Single mutations in a minibinder against a CsgH-like domain

The target is the CsgH-like domain-containing protein from Devosiaceae.

Target sequence: MNCDIVKVETPSSIELVGKVSSSEPAEGSYHFVIEKQGPSGRSDITQSGDFLIGAGDGEEEVGRVTLDMDPSAFYVAHLVIEWNGGEIDCRYDSRN

Starting binder design: QKRYPIKIKFDEKTKKMKYLDFEGEISYFDLKKPPEALKVGDQTLEMNPDETIVSFDSKENAEKFLKDFEKALKEFKKKQ

Backbone model:
Amino acid sequence: MNCDIVKVETPSSIELVGKVSSSEPAEGSYHFVIEKQGPSGRSDITQSGDFLIGAGDGEEEVGRVTLDMDPSAFYVAHLVIEWNGGEIDCRYDSRN
Amino acid sequence: QKRYPIKIKFDEKTKKMKYLDFEGEISYFDLKKPPEALKVGDQTLEMNPDETIVSFDSKENAEKFLKDFEKALKEFKKKQ
Repeated sequence: MNCDIVKVETPSSIELVGKVSSSEPAEGSYHFVIEKQGPSGRSDITQSGDFLIGAGDGEEEVGRVTLDMDPSAFYVAHLVIEWNGGEIDCRYDSRN
Repeated sequence: QKRYPIKIKFDEKTKKMKYLDFEGEISYFDLKKPPEALKVGDQTLEMNPDETIVSFDSKENAEKFLKDFEKALKEFKKKQ
């Protein structure tokens, strides 16, 4: 079981996509949190639900958030994946 | 720090956008189908079958988001 957060950036937007992958069939739950920290304060978007990776599949998208680009802000994202085999997480930080 | 969450989900069974504001009030908005995405202020909310929660650290920002969200729903409904 693996997770990843993929950034897609344009001059006007930042898009963060959560992904989960497995070499074997699996099902579980996800929790994807995106935090924007800027001069006007902090806001978060949370997407949560269930996922299913079937035989022959490898990867599923589990969340997608698009924000207007704000050059004075930074963005932190945290994806948590839970299944009967355990828990994993991955993080993104725009300051890195 | 106090947070002001707004919980959003499209109910496929009833064809309604359901949302719970930071004071616990539930609202429904009739749609023929869910939007793929809604532009709400400086954010684009991708609509999927799962739950979305948007949270703020100020009541004023949460109130503005709620107004912008309702406006976006009204505009989306007019185009259906």

Every structure and binding outcome below was computed by a structure prediction model; none was measured in a laboratory.

1. The first candidate carries Thr44→Val. In the starting design, which is the current lead, binder Thr44 sits in strand 5 and pairs backbone to backbone with target Thr66. What happens when its hydroxyl gives way to a methyl group of similar size?
Result: Predicted binding is reduced, and the starting design stays the current lead. Val44 keeps the backbone pairing and also rests against Thr66, so contact is not what is missing. The likely cost is polarity, since valine cannot hydrogen-bond through its side chain.

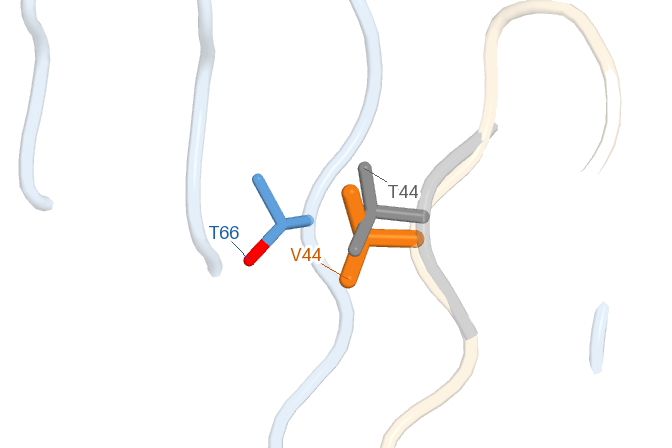
Close-up of Thr44→Val with target Thr66; the old side chain is gray, the new one orange and the target residue blue. Dashes in these pictures mark polar contacts in a single prediction; the text follows the consensus of the predictions, so the two can differ.

2. Binder Asp50, in strand 6, hydrogen-bonds to target Tyr30 and lies against target Ser48 and Gly49. The next candidate has Asp50→Glu, which keeps the charge but lengthens the side chain. Does the extra length matter?
Result: Predicted binding is unchanged, and the current lead stays. Glu50 loses the Tyr30 hydrogen bond but gains a backbone pairing with Ser48. It still touches Gly49, and its negative charge now lies near target Asp50. These gains and losses may roughly cancel.

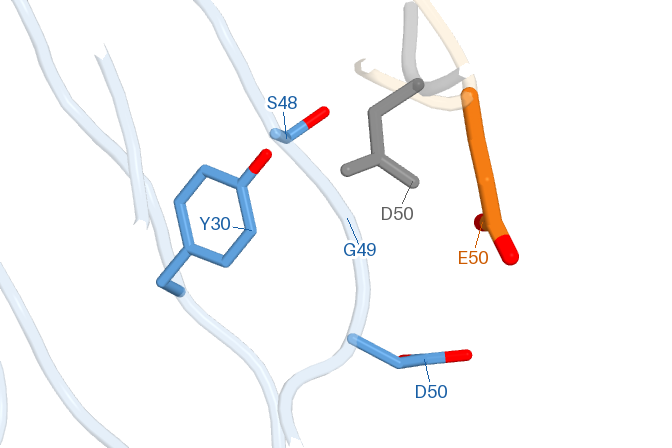
Close-up of Asp50→Glu with target Tyr30, Ser48, Gly49 and Asp50.

3. Back at binder position 44, where threonine pairs with target Thr66 through the backbone, the mutation is now Thr44→Leu. How does a larger, greasy side chain fare?
Result: This mutation is predicted to diminish binding, so it is not carried forward. Leu44 lies against Thr66, but the backbone hydrogen bond is gone. As with valine, a nonpolar side chain replaces a polar one, which probably suits this spot poorly.

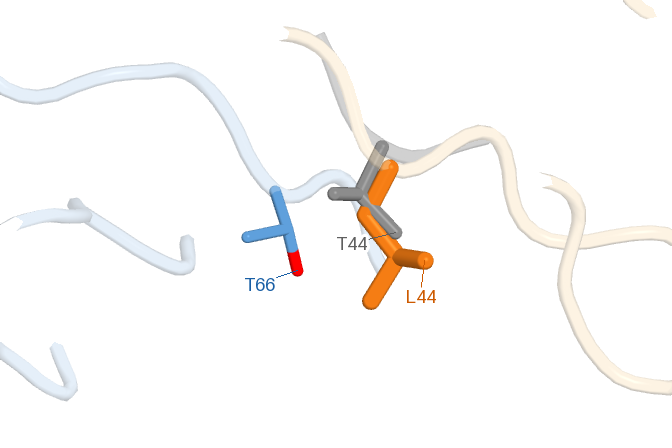
Close-up of Thr44→Leu with target Thr66.

4. Binder Pro49 sits in the loop between strands 5 and 6 and has no lasting contact with the target. The candidate is Pro49→Val. What can a branched nonpolar residue do here?
Result: Predicted binding is greatly improved, and the design with Val49 becomes the current lead. Val49 now rests against target Gln47, and nearby binder Leu45 gains contact with target Val65. Two salt bridges elsewhere, made by binder Lys39 and Asp42, disappear. The new side-chain contact probably helps; proline's rigid ring may also have constrained the loop.

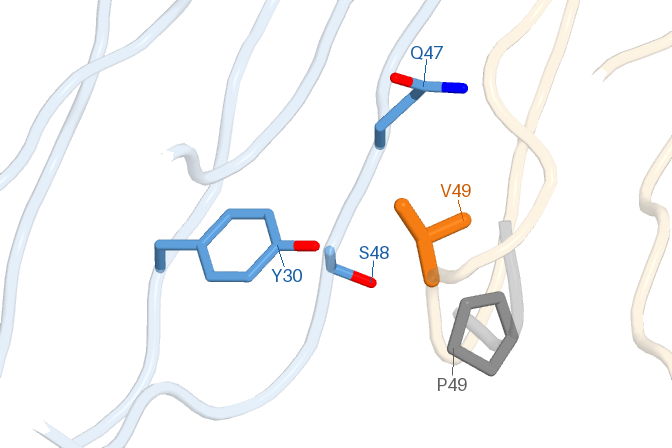
Close-up of Pro49→Val with target Tyr30, Gln47 and Ser48.

5. In strand 6, binder Val54 lies against target Ile45, one nonpolar side chain on another. The mutation is Val54→Lys. Can a long, charged residue take over?
Result: Predicted binding is strongly reduced, and the current lead is kept. Lys54 still touches Ile45, but binder Leu45 loses its contact with target Val65. The likely problem is a positive charge placed against a nonpolar neighbor.

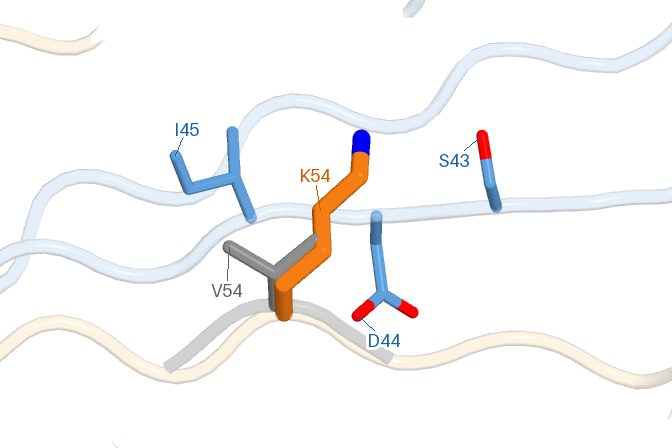
Close-up of Val54→Lys with target Ser43, Asp44 and Ile45.

6. Binder Ser55, also in strand 6, pairs with target Asp44 through the backbone. The candidate has Ser55→Asn, a bulkier polar residue. Does the side chain count?
Result: Predicted binding is unchanged, so the current lead remains. Asn55 keeps the same backbone pairing and adds no side-chain contact, which probably explains the tolerance.

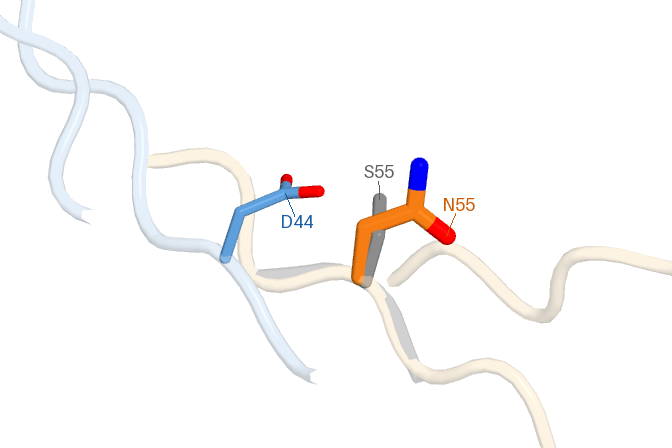
Close-up of Ser55→Asn with target Asp44.

7. Binder Leu45, in strand 5, touches target Ile45 and Val65, both nonpolar. What follows from Leu45→Arg, which brings length and positive charge?
Result: The mutation is predicted to diminish binding, and the current lead stands. Arg45 makes only loose contact with Ile45, Gln47, Arg64 and Val65, and binder Thr52 loses its hydrogen bond to target Gln47. A charged side chain is probably a poor replacement for leucine beside these nonpolar residues.

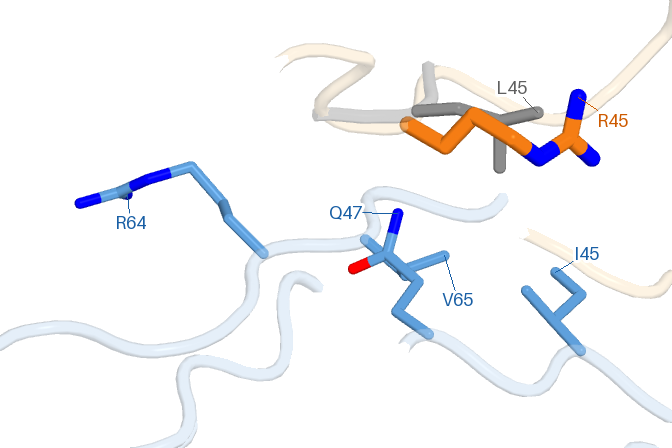
Close-up of Leu45→Arg with target Ile45, Gln47, Arg64 and Val65.

8. In the current lead, binder Thr52 in strand 6 hydrogen-bonds to target Gln47. The candidate carries Thr52→Ala, which removes the hydroxyl. How much rests on that group?
Result: Predicted binding falls sharply, and the mutation is dropped. Ala52 only grazes target Thr46, and the link to Gln47 is lost. Salt bridges regained by binder Lys39 and Asp42 do not make up the difference. Alanine has no side-chain group able to hydrogen-bond, which is the likeliest reason.

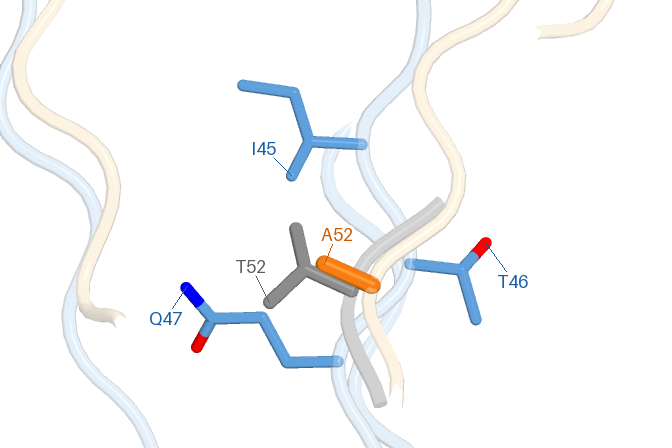
Close-up of Thr52→Ala with target Ile45, Thr46 and Gln47.

9. Binder Arg3, in a loop near the start of the chain, forms a salt bridge with target Asp44 while sitting close to the like-charged Arg42. What does reversing its charge with Arg3→Glu do?
Result: Predicted binding is unchanged, and the current lead stays as it is. Glu3 forms a salt bridge with Arg42 and now sits near the like-charged Asp44. One attraction and one repulsion are exchanged for another pair, a plausible reason for the even outcome.

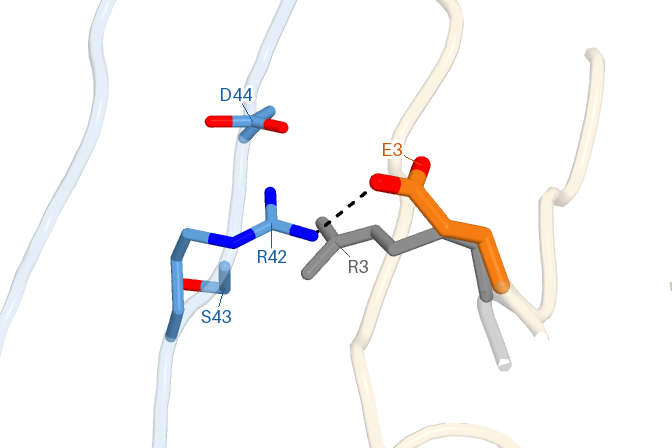
Close-up of Arg3→Glu with target Arg42, Ser43 and Asp44.

10. Binder Gln43, in strand 5, lies against target Leu67. The mutation is Gln43→Ile, polar to nonpolar. Which does this part of the target suit?
Result: The mutation is predicted to boost binding, and the design with Ile43 and Val49 becomes the current lead. Ile43 touches both Ile45 and Leu67 of the target, while binder Leu45 gives up its contacts with Ile45 and Val65. A nonpolar side chain probably fits better between two nonpolar residues.

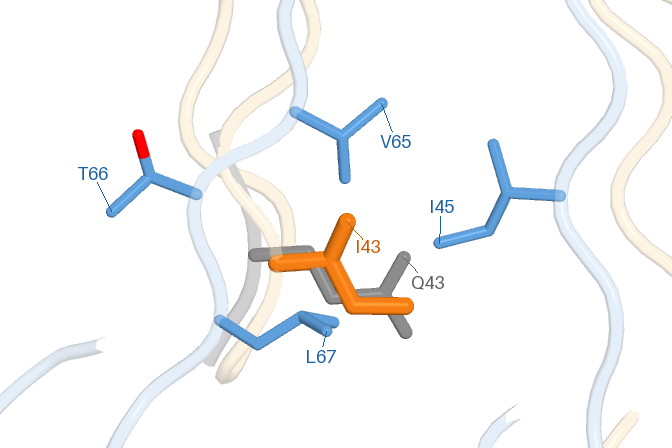
Close-up of Gln43→Ile with target Ile45, Val65, Thr66 and Leu67.

11. Binder Asp50 now pairs with target Ser48 through the backbone, touches Gly49 and lies near the like-charged target Asp50. The candidate is Asp50→Ser. Does removing the charge change anything?
Result: Predicted binding holds level, so the current lead is retained. Ser50 keeps the backbone pairing but loses the contact with Gly49 as well as the charge clash, and the two may offset each other.

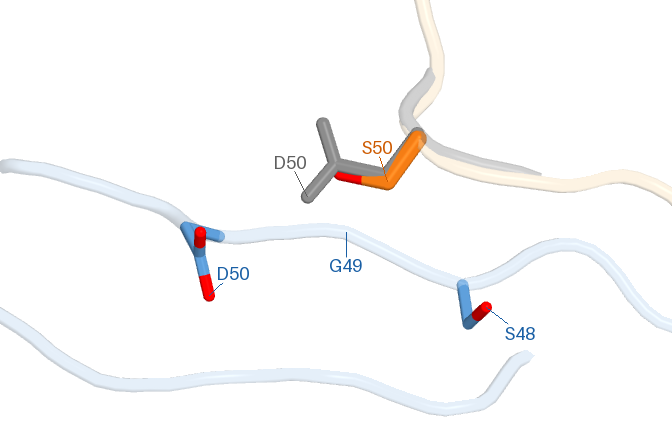
Close-up of Asp50→Ser with target Ser48, Gly49 and Asp50.

12. Binder Val49 rests against target Gln47. Would one more carbon, in Val49→Ile, fit as well?
Result: Predicted binding is reduced, and Val49 is kept in the current lead. Ile49 has no lasting contact with the target, and backbone hydrogen bonds at binder Glu46 and Asp50 are lost too. The larger side chain may be too big for this spot.

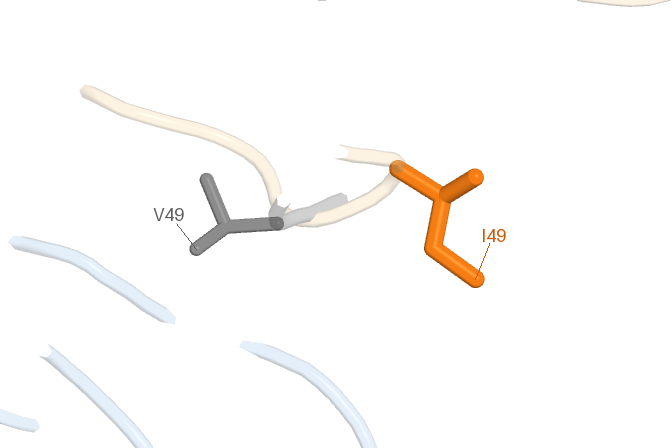
Close-up of Val49→Ile, with the old binder laid onto the new pose; no target residue is close enough to be drawn.

13. Next door in the loop, binder Asn48 only brushes target Tyr30. What is the effect of Asn48→Glu, which adds a negative charge?
Result: Predicted binding is unchanged, and the current lead stays. Glu48 makes no steady contact with the target, and since Asn48 made little, there was probably not much to lose.

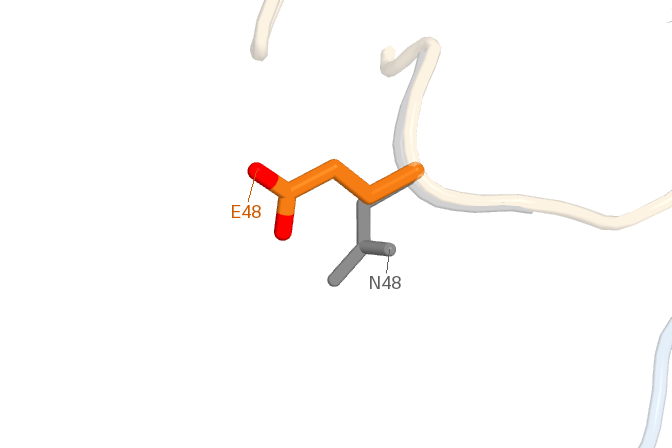
Close-up of Asn48→Glu; no target residue is close enough to be drawn.

14. Binder Ile53, in strand 6, pairs with target Thr46 through the backbone. Does the candidate with Ile53→Thr, less greasy but still branched, behave differently?
Result: It is predicted to bind about as well as the current lead, which is not replaced. Thr53 keeps the pairing with Thr46, the only contact seen here before or after.

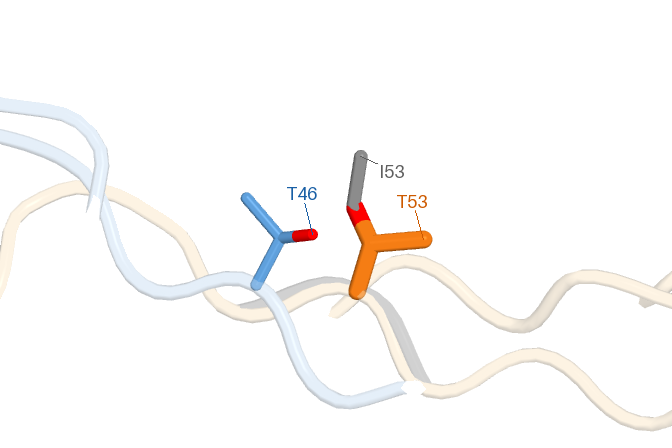
Close-up of Ile53→Thr with target Thr46.

15. Binder Glu51, in strand 6, also pairs by backbone, in this case with target Ser48. What if Glu51→Gln removes its charge at nearly the same size?
Result: Predicted binding shows no real change, and the current lead stays. Gln51 keeps the backbone pairing, and neither side chain contacts the target, so the charge probably matters little.

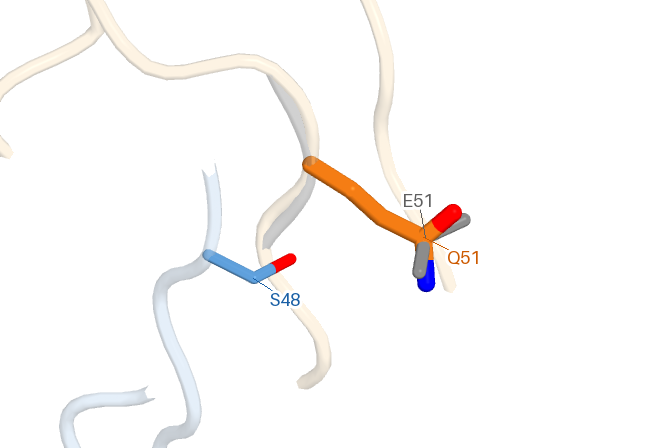
Close-up of Glu51→Gln with target Ser48.

16. Binder Asp50 still lies near target Asp50, touching Gly49 and pairing with Ser48. The mutation is Asp50→Lys. Does an opposite charge help?
Result: Predicted binding is unchanged, and the current lead remains. Lys50 forms a salt bridge with target Asp50 and keeps the pairing with Ser48, but no longer rests on Gly49. The contacts do not explain why the salt bridge brings no gain.

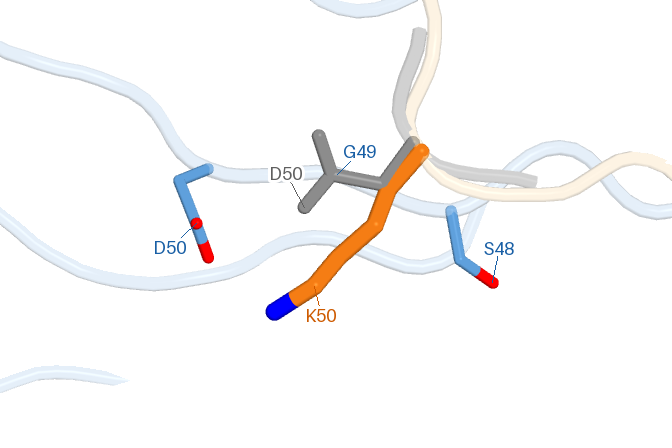
Close-up of Asp50→Lys with target Ser48, Gly49 and Asp50.

17. Binder Glu46, in strand 5, forms backbone hydrogen bonds to target Gln47 and Arg64. Its side chain lies against Arg64 and near the like-charged Glu61. What happens when Glu46→Gly removes that side chain?
Result: Predicted binding is improved, and the design with Ile43, Gly46 and Val49 becomes the current lead. Both backbone links survive, binder Val49 now touches target Tyr30, and the Asp50 side chain gains a hydrogen bond to the backbone of target Asp50. Relief from the repulsion near Glu61 is a likely contributor.

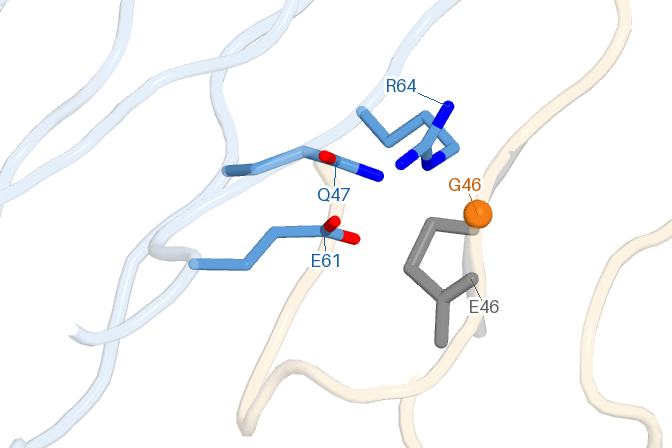
Close-up of Glu46→Gly with target Gln47, Glu61 and Arg64.

18. Binder Arg3 keeps its salt bridge to target Asp44 and its place near Arg42. How does an aromatic residue compare, in Arg3→Tyr?
Result: Predicted binding is unchanged, so Arg3 stays in the current lead. Tyr3 hydrogen-bonds to Arg42 and lies against it, which may compensate for the lost salt bridge.

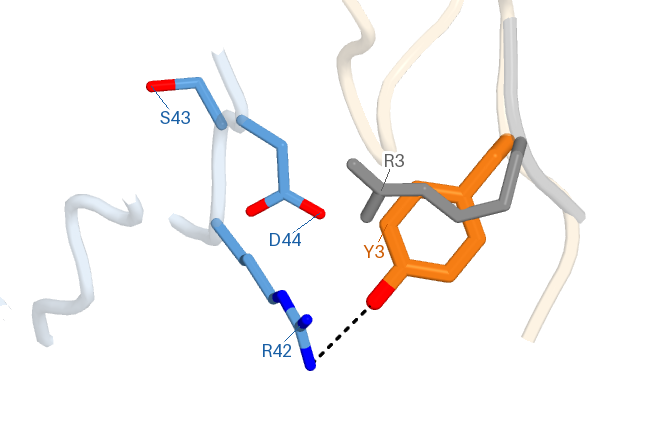
Close-up of Arg3→Tyr with target Arg42, Ser43 and Asp44.

19. Binder Ile43 touches target Ile45 and Leu67. Does the slightly smaller side chain of Ile43→Val do the same work?
Result: Predicted binding is about level, and the current lead is not replaced. Val43 keeps Ile45 but loses Leu67, while binder Leu45 regains contact with Ile45. Both side chains are branched and nonpolar, which probably matters more here than the small difference in size.

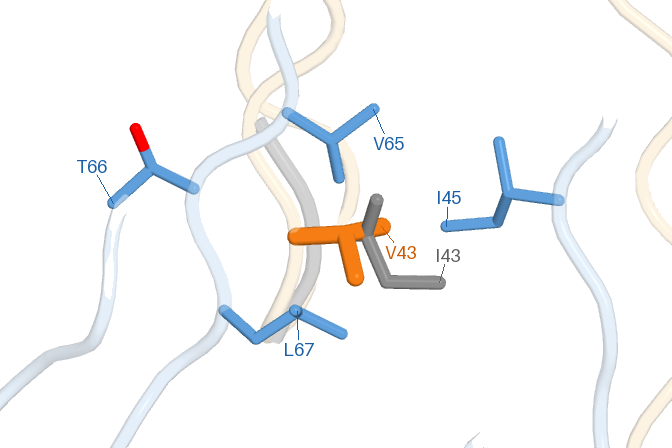
Close-up of Ile43→Val with target Ile45, Val65, Thr66 and Leu67.

The overall best design carries Gln43→Ile, Glu46→Gly and Pro49→Val, and its predicted binding is far stronger than that of the starting design.

Final binder design: QKRYPIKIKFDEKTKKMKYLDFEGEISYFDLKKPPEALKVGDITLGMNVDETIVSFDSKENAEKFLKDFEKALKEFKKKQ

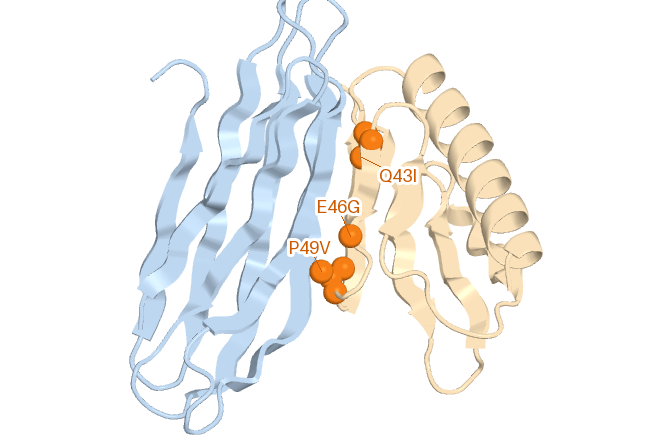
The whole final complex, with the target pale blue, the binder pale orange and the side chains that differ from the start as orange spheres.

What this target wants from a binder, as far as the predictions go, is two strands that pair with its own edges and a few well-matched side chains. Binder strand 6 pairs along target Asp44 to Ser48, and strand 5 pairs with Arg64 and Thr66. At positions 51, 53 and 55, where only the backbone makes contact, the one substitution tried at each is tolerated.

Beside target Ile45, Val65 and Leu67, the predictions favor nonpolar side chains: isoleucine or valine at binder position 43, leucine at 45 and valine at 54. Arginine at 45 and lysine at 54 are best avoided. Threonine is favored at 44, over valine and leucine, and at 52, where alanine loses the hydrogen bond to Gln47.

In the loop, valine at 49 is favored over both proline and the larger isoleucine. At 46, glycine is favored over glutamate, which sits near target Glu61; whether losing the charge or the bulk matters more is untested. Positions 3 and 50 accept either charge or an uncharged polar residue, so a new salt bridge there is not expected to help by itself.